# Reading a minibinder interface on archaeal ribosomal protein uL30

A methionine offers its flexible, oily side chain from a helix of the target, the archaeal large ribosomal subunit protein uL30. Around it lie a second methionine, a tyrosine and a rim of charged and polar residues. We approach this site with a 73-residue minibinder. Every structure and binding outcome here is a computational prediction, and none comes from experiment.

Target sequence: MEKKCLLAIRIRGGVNASHRQEDTLRMLRVDRNNTATLLDDRPEYRGMLQHAKDYITWGEPTLETISLLLEKRGKKVGNHPIEVESLNDLGYDSYDSLAKAILEGEVEFNKLEGVKPFFRLHPPRKGFKRTVKRPYRDRGELGYRGEAINELAKRMA

Starting binder: NLFSEKEYKENEEMIKRMLKEAKENGDEYELFFGYLKLNVLDPERFKAPPGMSKEELFKYGVKKALEFYKKNQ

The predicted pose of the binder on its target:
Amino acid sequence: MEKKCLLAIRIRGGVNASHRQEDTLRMLRVDRNNTATLLDDRPEYRGMLQHAKDYITWGEPTLETISLLLEKRGKKVGNHPIEVESLNDLGYDSYDSLAKAILEGEVEFNKLEGVKPFFRLHPPRKGFKRTVKRPYRDRGELGYRGEAINELAKRMA
Amino acid sequence: NLFSEKEYKENEEMIKRMLKEAKENGDEYELFFGYLKLNVLDPERFKAPPGMSKEELFKYGVKKALEFYKKNQ
């Protein structure tokens, strides 16, 4: 079975988003620009991503990308970094071991006790190569981008 | 778990308003999207049986959204 993890990143501000799109983005926990989250690859989440596709891009993260995000941008409730001691409290001995569990669907990132279910990122280094107003597959940056999500995430971490 | 008690209630109310509009407009796609949100909000109450085709899931979701809306009027 190919249940996979998805990395979703909001890349457009929502000045003109409909209230329905903003509600979807809020429920996905990406209520601000440059915010990312990790989701189980479920039909429900894919449907919500499609509903908000004018503001968000997504794809399949690698172990390396998830681990980088946890270490560099992961925050506990109270806005403290996720340190190795915090990983031990969750039952993991490294960022890689937690990232592997998330990637394989053994644990859901957005259900981790005491961990904020999102990453606040920087704007991408060197900006976007194409417009943020068109789909990735049509000369833009929005929507599904497959493994290309990893390069973008690294530039935004 | 996924949502605090406060967040759950806020999302539930948002979904109720979405479903009201969708029902009044006869918009089955929005009813289905509301169901998807209900499923994310509370899978124990709203998870569909396994093995459904896309068409079966769509009909199931529309039905569950309408049942939720009627029960909460």

In the starting model, the binder's second helix places Lys37 and Val40 against target Met27 and Met48, while its Glu30 forms a salt bridge with target Arg20. Binder Leu2, Phe3 and Glu7 gather around target Arg29. Each variant is made from, and compared with, the template, meaning the best design so far.

## The methionine patch and its rim

Would swapping the template for the p.Leu41Trp variant improve predicted binding? No, it is a large setback. Leu41, on the binder's second helix, only grazes target Met27. With tryptophan there, the binder cannot be placed reliably, so a lack of room for the ring is only a guess.

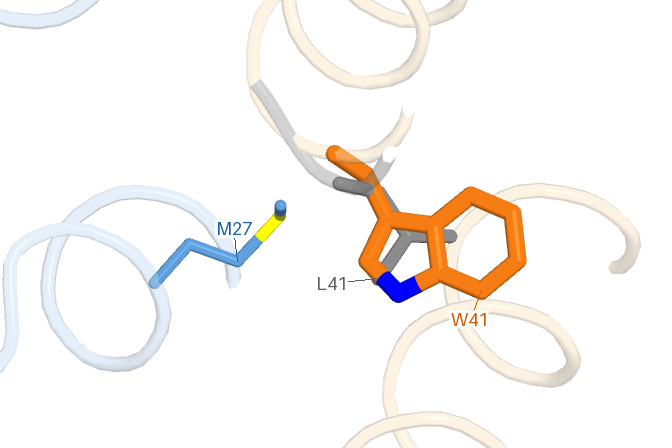
Close-up of p.Leu41Trp beside target Met27, with the old side chain in gray, the new one in orange and target residues in blue. The close-ups each come from a single predicted structure, whose polar contacts are dashed; a bond that most other predictions lack is treated as absent in the text.

Is p.Lys37Asp predicted to bind more strongly, more weakly or about the same? Much more weakly. Binder Lys37 hydrogen-bonds to target Thr24 and lies against both methionines. The variant has no dependable bound structure, but a short, charged aspartate is plausibly a poor replacement for lysine's long hydrocarbon stem.

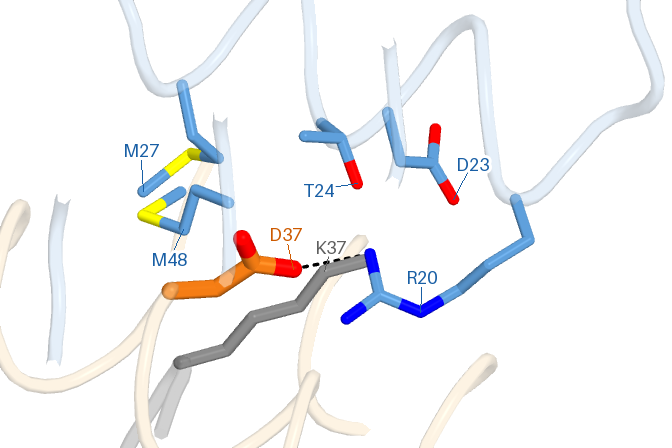
Substitution p.Lys37Asp near target Thr24, Met27 and Met48.

If we make p.Glu21Asp, do we lose predicted affinity? No, it stays about level, and the template is unchanged. On the binder's first helix, Glu21 just brushes target His19, whereas aspartate forms a salt bridge with target Arg20. An added charge pair need not pay off, since both partners already interact well with water.

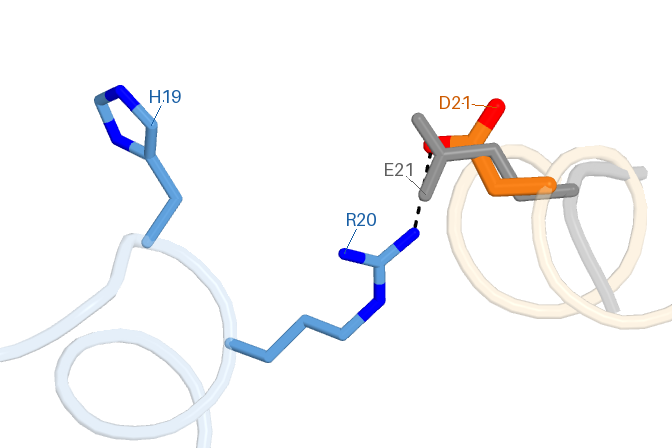
Substitution p.Glu21Asp with target His19 and Arg20.

## The second helix along target Glu44

Would p.Asn39Tyr improve on the template? No, the prediction is a setback. Binder Asn39 hydrogen-bonds to target Arg42 and Glu44. Tyrosine yields no trustworthy arrangement of the complex, and may be too bulky for this polar edge.

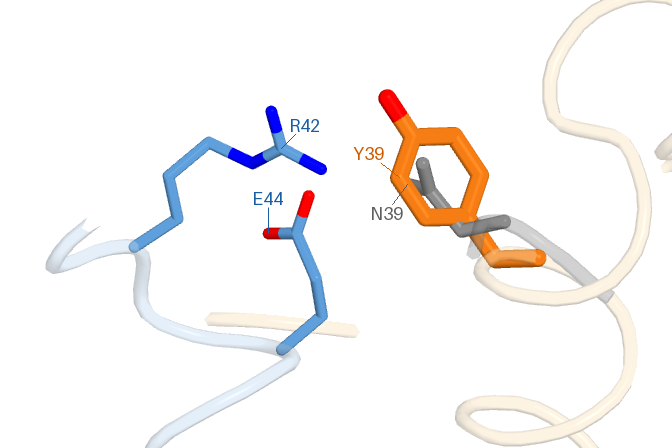
Substitution p.Asn39Tyr with target Arg42 and Glu44.

Where does p.Leu36Phe belong: stronger, weaker or unchanged? It is a stronger predicted binder and becomes the template. Binder Leu36 rests on target Glu44 and Gly47, and phenylalanine also reaches target Met48, so the ring may help by covering more nonpolar surface. Binder Tyr35 gains a hydrogen bond to target Glu44, although binder Glu30 loses one to target His51.

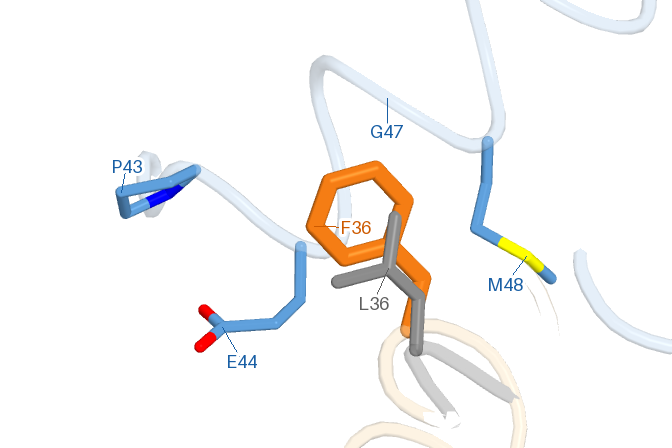
Substitution p.Leu36Phe against target Glu44, Gly47 and Met48.

Does p.Asn39Gln cost us affinity? No, computed affinity rises, and the substitution is carried forward. The longer amide stays against target Glu44 but gives up the hydrogen bond to target Arg42. Nearby, binder Phe36 trades target Met48 for target Pro43, and binder Val40 meets target Glu44 as binder Tyr35 leaves it. These mixed changes do not clearly explain the gain.

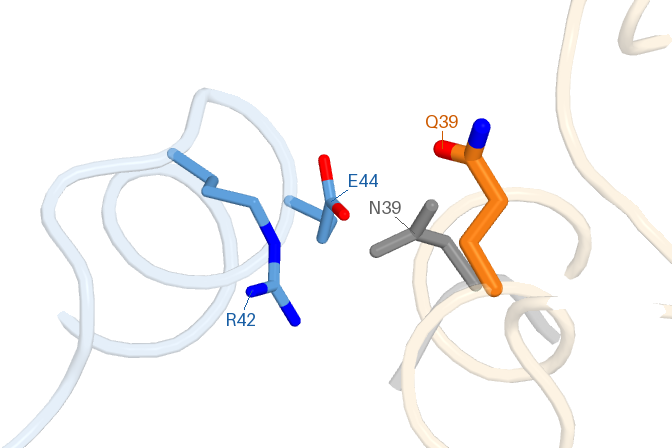
Substitution p.Asn39Gln beside target Arg42 and Glu44.

Would a variant combining p.Phe33Thr, p.Phe36Glu, p.Lys37Phe and p.Gly61Ala serve better than the template? No, predicted binding is far weaker. Binder position 37 loses its hydrogen bond to target Thr24 and its contact with target Met27, while binder Thr33 falls short of target Met48. Binder Glu36 sits against target Glu44, where like charges may repel. Position 61, on the binder's third helix, has no lasting target contact either way. No single substitution can be blamed.

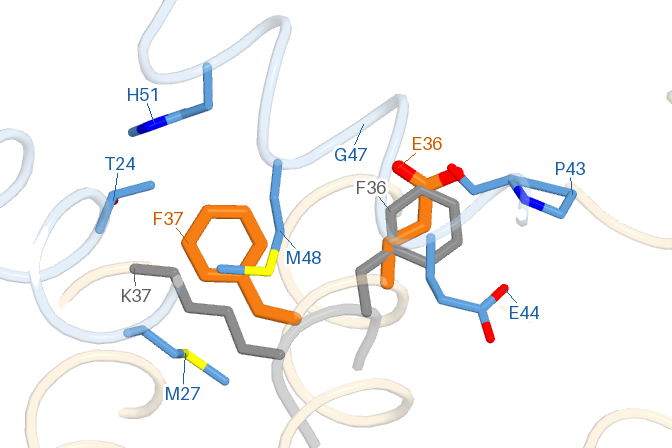
Substitutions p.Lys37Phe and p.Phe36Glu among target Thr24, Met27, Glu44 and Met48.

## Between target Arg20 and the methionines

Does p.Met18Trp strengthen binding, weaken it or leave it alone? It weakens predicted binding. Met18, on the binder's first helix, hardly reaches target Arg20, while tryptophan lies against target Arg20, Asp23 and His51. However, binder Met14 loses target Met27 and binder Phe33 loses target Met48. The ring may fit awkwardly among this template's side chains, though the contacts leave the cause open.

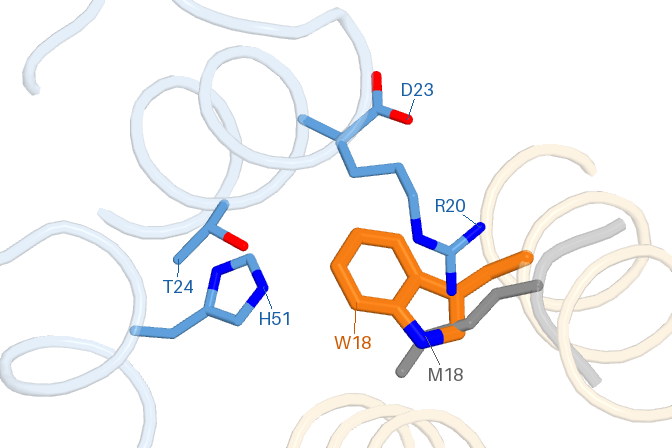
Substitution p.Met18Trp with target Arg20, Asp23 and His51.

If we make p.Met18Trp, p.Asn25Glu, p.Phe36Leu and p.Lys37Leu together, do we lose affinity? No, the predicted gain is large, and all four enter the template. Binder Trp18 again meets target Arg20, Asp23 and His51, and binder Glu25 adds a salt bridge to that arginine. Binder Leu37 gives up target Thr24 but offers both methionines an uncharged surface, while the restored Leu36 rests on target Glu44 and Gly47. Binder Glu21 also gains a hydrogen bond to target His19.

The tryptophan that hurts alone thus belongs to a successful combination. Perhaps replacing binder Lys37 gives it a more suitable neighborhood, but the credit cannot be divided from this comparison.

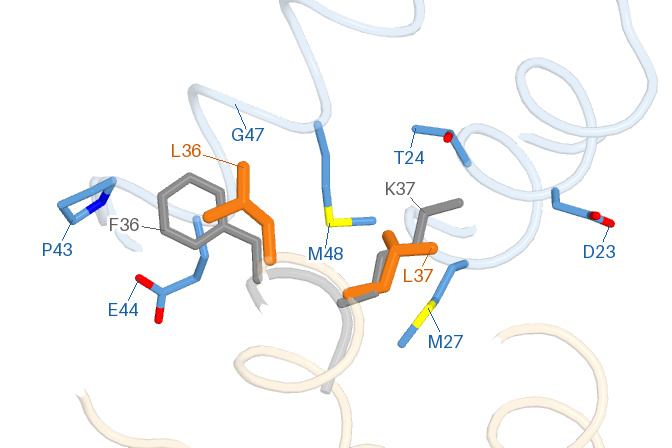
Substitutions p.Lys37Leu and p.Phe36Leu near target Thr24, Met27, Glu44 and Met48.

Would adopting p.Asn11Phe, p.Met14Asn, p.Glu30Asp and p.Leu41Phe improve the design? No, it is a large predicted setback. The binder shifts on the target, and none of the four new side chains holds a steady contact. Binder positions 11 and 41 lose target Met27, position 14 loses target Asp23, and position 30 loses target Arg20 and His51. Which substitution drives the movement is unclear.

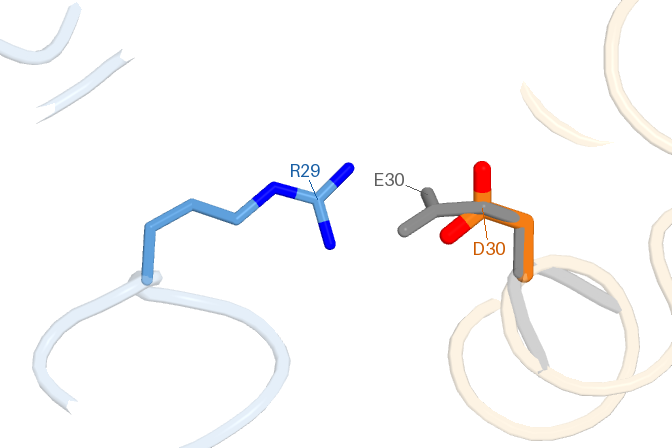
Substitution p.Glu30Asp with target Arg29, the old binder superimposed on the new pose.

How should we sort a variant with p.Trp18Gln, p.Glu30Trp, p.Leu36Tyr and p.Val40Ile: stronger, weaker or unchanged? Far weaker, by prediction. In the template, binder Trp18 and Glu30 engage target Arg20 and His51, while binder Leu36 and Val40 cover the target helix around Glu44. No reliable complex emerges for the variant, so the loss of the Glu30 charge is just one possible cause.

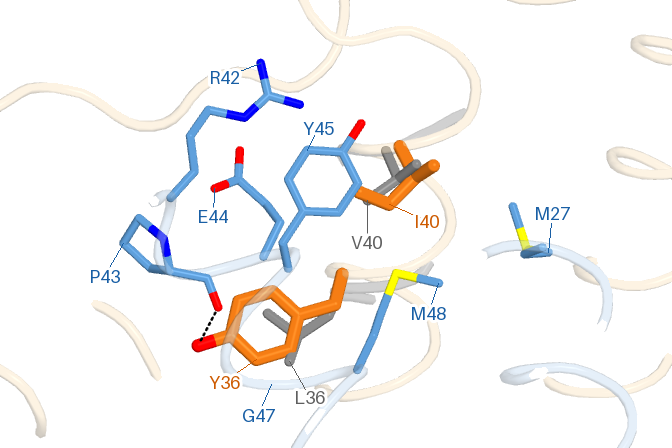
Substitutions p.Val40Ile and p.Leu36Tyr near target Met27, Glu44, Tyr45 and Met48.

Do we give up affinity with p.Trp18Phe? Yes, predicted affinity falls sharply. The smaller ring keeps target Arg20 but no longer touches target Asp23 or His51, and binder Leu41 slips off target Met27. This suggests that the span of tryptophan's double ring matters, beyond simply being aromatic.

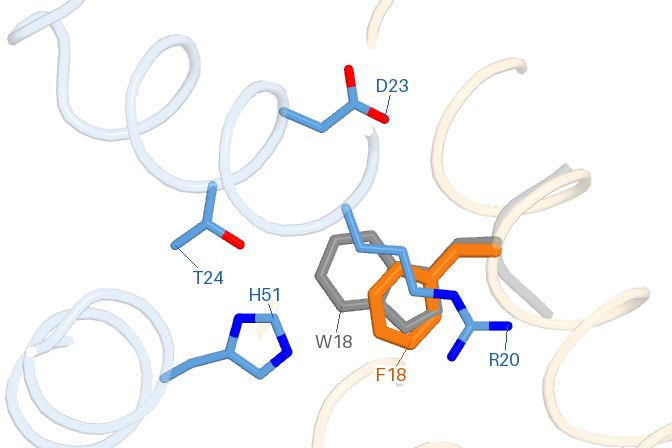
Substitution p.Trp18Phe beside target Arg20, Asp23 and His51.

Would trading the template for a variant with p.Glu25Asn, p.Phe32Ala, p.Phe33Ile and p.Leu37Ala help? No, modelled binding is weaker. Binder position 25 loses its salt bridge to target Arg20, and binder Ile33 keeps target His51 but not Gly47. Binder Ala37 still touches both methionines, with less side chain to offer, while binder position 32 has no steady target contact before or after. The individual effects cannot be separated.

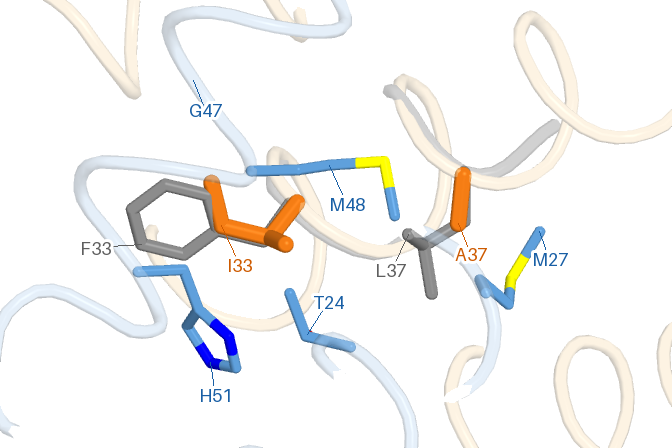
Substitutions p.Leu37Ala and p.Phe33Ile with target Met27, Gly47, Met48 and His51.

Is p.Trp18Tyr a stronger binder, a weaker one or no different? It is predicted to be far weaker. Tyrosine lies against target Arg20 and hydrogen-bonds to target His51, but misses target Asp23. Binder Glu30 also loses its own hydrogen bond to that histidine. As with phenylalanine, a single ring appears unable to fill tryptophan's place.

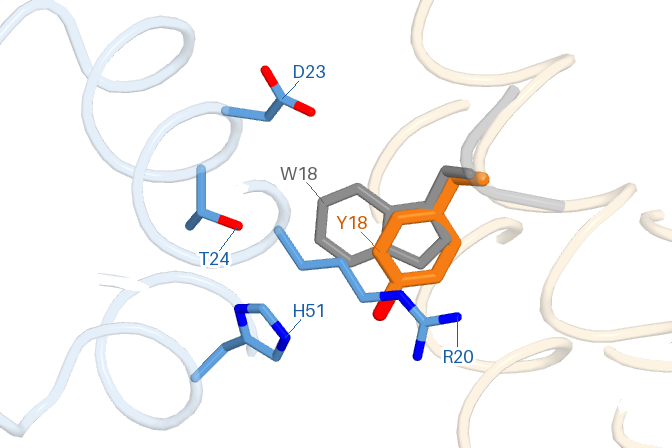
Substitution p.Trp18Tyr near target Arg20, Asp23 and His51.

If we combine p.Trp18Met, p.Glu21Ser, p.Glu25Asn and p.Leu36Glu, does affinity suffer? Yes, computed affinity drops steeply, and no convincing bound arrangement remains. The variant removes the binder's tryptophan and two glutamates from around target Arg20, and replaces a leucine beside target Glu44 with an acid. Either the lost attraction or the added repulsion could contribute.

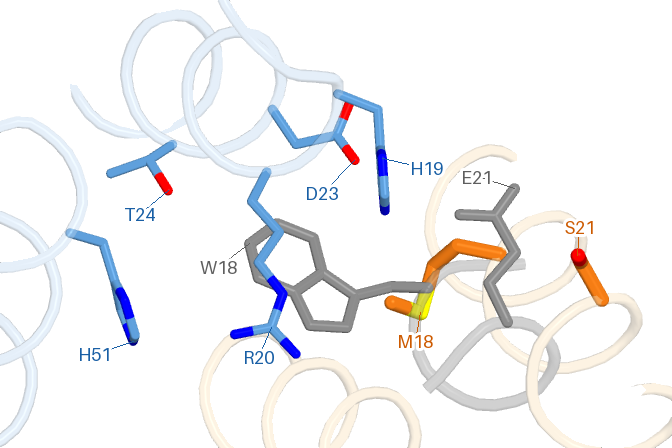
Substitutions p.Trp18Met and p.Glu21Ser with target His19, Arg20, Asp23 and His51.

## Target Met27 and the flanking charges

Would p.Glu25Gln, p.Leu36Ile, p.Leu37Phe and p.Val40Leu together improve on the template? No, they bring a large predicted setback. Neutral binder Gln25 loses the salt bridge to target Arg20. The three new nonpolar side chains all touch target Met48, but binder Gln39 leaves target Glu44 and binder Leu41 leaves target Met27. Shape may matter as well as oiliness, although the lost charge clouds that reading.

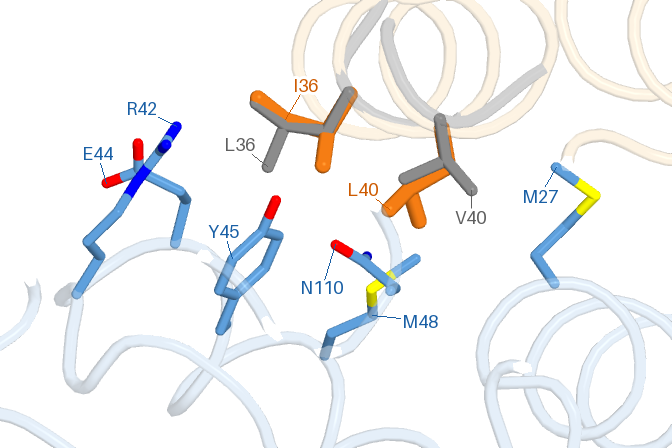
Substitutions p.Val40Leu and p.Leu36Ile near target Met27, Glu44, Tyr45 and Met48, with the old binder overlaid on the new pose.

Which bin suits a variant with p.Glu7Tyr, p.Glu30Asp, p.Leu41Met and p.Pro43Ala: stronger, weaker or unchanged? Its predicted binding is much weaker. In the template, binder Glu7 and Glu30 pair with target Arg29 and Arg20 respectively, binder Leu41 touches target Met27, and the binder's loop residue Pro43 has no steady target partner. The variant cannot be positioned with confidence, so disrupted salt bridges are only a plausible explanation.

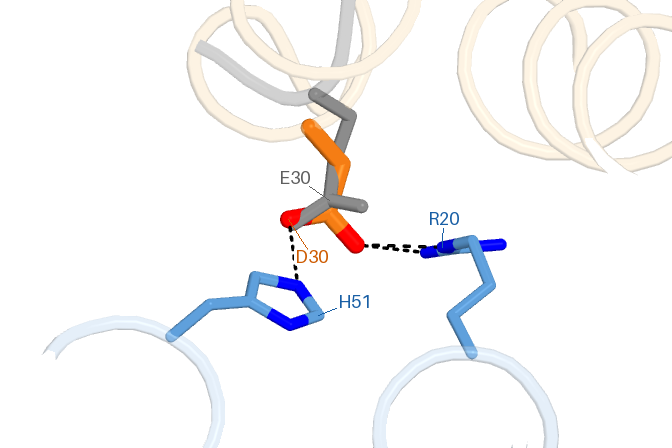
Substitution p.Glu30Asp beside target Arg20 and His51.

Does p.Asn11Ile cost affinity? Yes, the predicted loss is large. Both side chains touch target Met27 from the binder's first helix, and isoleucine might seem the more natural partner for methionine. Binder Leu41 loses its contact with that methionine, but this hardly explains so large a drop.

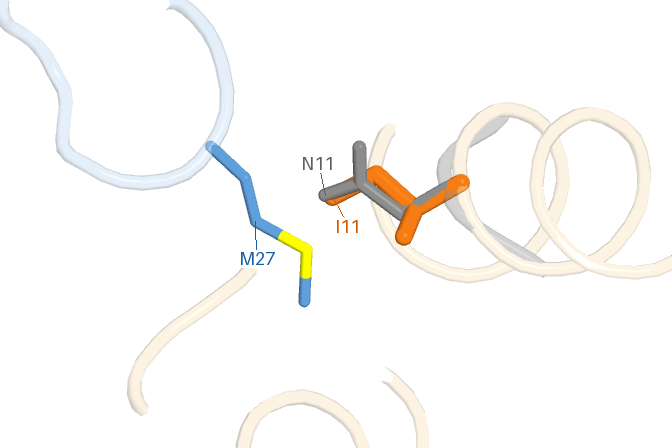
Substitution p.Asn11Ile against target Met27.

Would switching to p.Glu21Phe improve predicted binding? No, it is a large setback. Binder Glu21 hydrogen-bonds to target His19 and forms a salt bridge with target Arg20, whereas phenylalanine merely skims the arginine. Since aspartate is tolerated here in the starting design, the position seems to favor an acid.

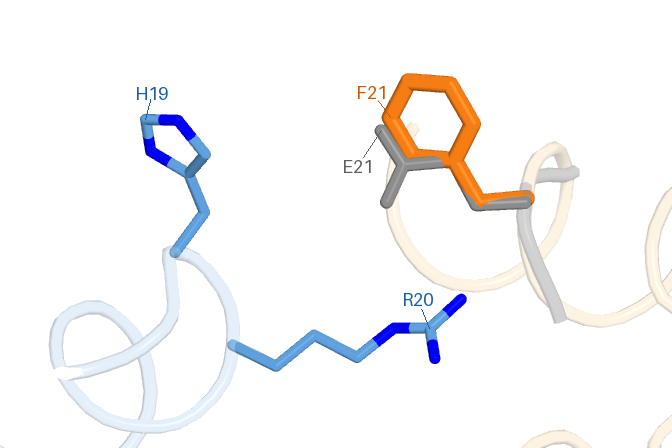
Substitution p.Glu21Phe with target His19 and Arg20.

## The interface as a whole

The best design overall is the template formed by combining p.Met18Trp, p.Asn25Glu, p.Phe36Leu and p.Lys37Leu with the earlier p.Asn39Gln. Because binder position 36 returns to leucine, it differs from the start only at Trp18, Glu25, Leu37 and Gln39. It is predicted to bind far better than the start, with a confidently modelled interface.

Final binder: NLFSEKEYKENEEMIKRWLKEAKEEGDEYELFFGYLLLQVLDPERFKAPPGMSKEELFKYGVKKALEFYKKNQ

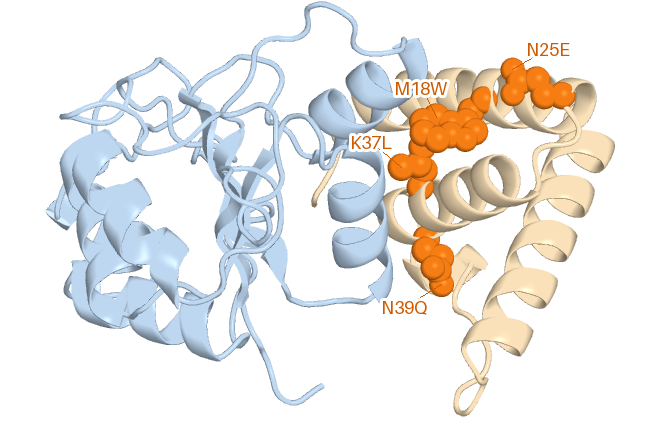
The whole final complex, with the target in pale blue, the binder in pale orange and side chains that differ from the start as orange spheres.

The predictions favor a compact nonpolar surface over target Met27 and Met48, supplied by binder Leu37, Val40 and Leu41 and flanked by binder Phe33 and Leu36. Phenylalanine also serves at position 36, outperforming leucine in the starting design. Around target Arg20, they favor binder glutamates at 21, 25 and 30 together with tryptophan at 18. That tryptophan depends on its setting: it hurts when added alone to an earlier template, yet neither smaller aromatic can replace it in the final one. At the edges, the favored design has binder Gln39 against target Glu44 and keeps binder Leu2, Phe3 and Glu7 around target Arg29.

On the binder, the predictions argue against aspartate at 37, tryptophan at 41, tyrosine at 39, isoleucine at 11 and phenylalanine at 21. Glutamate at 36 and aspartate at 30 also appear only in poor variants, but always alongside other substitutions, so the case against them is less certain.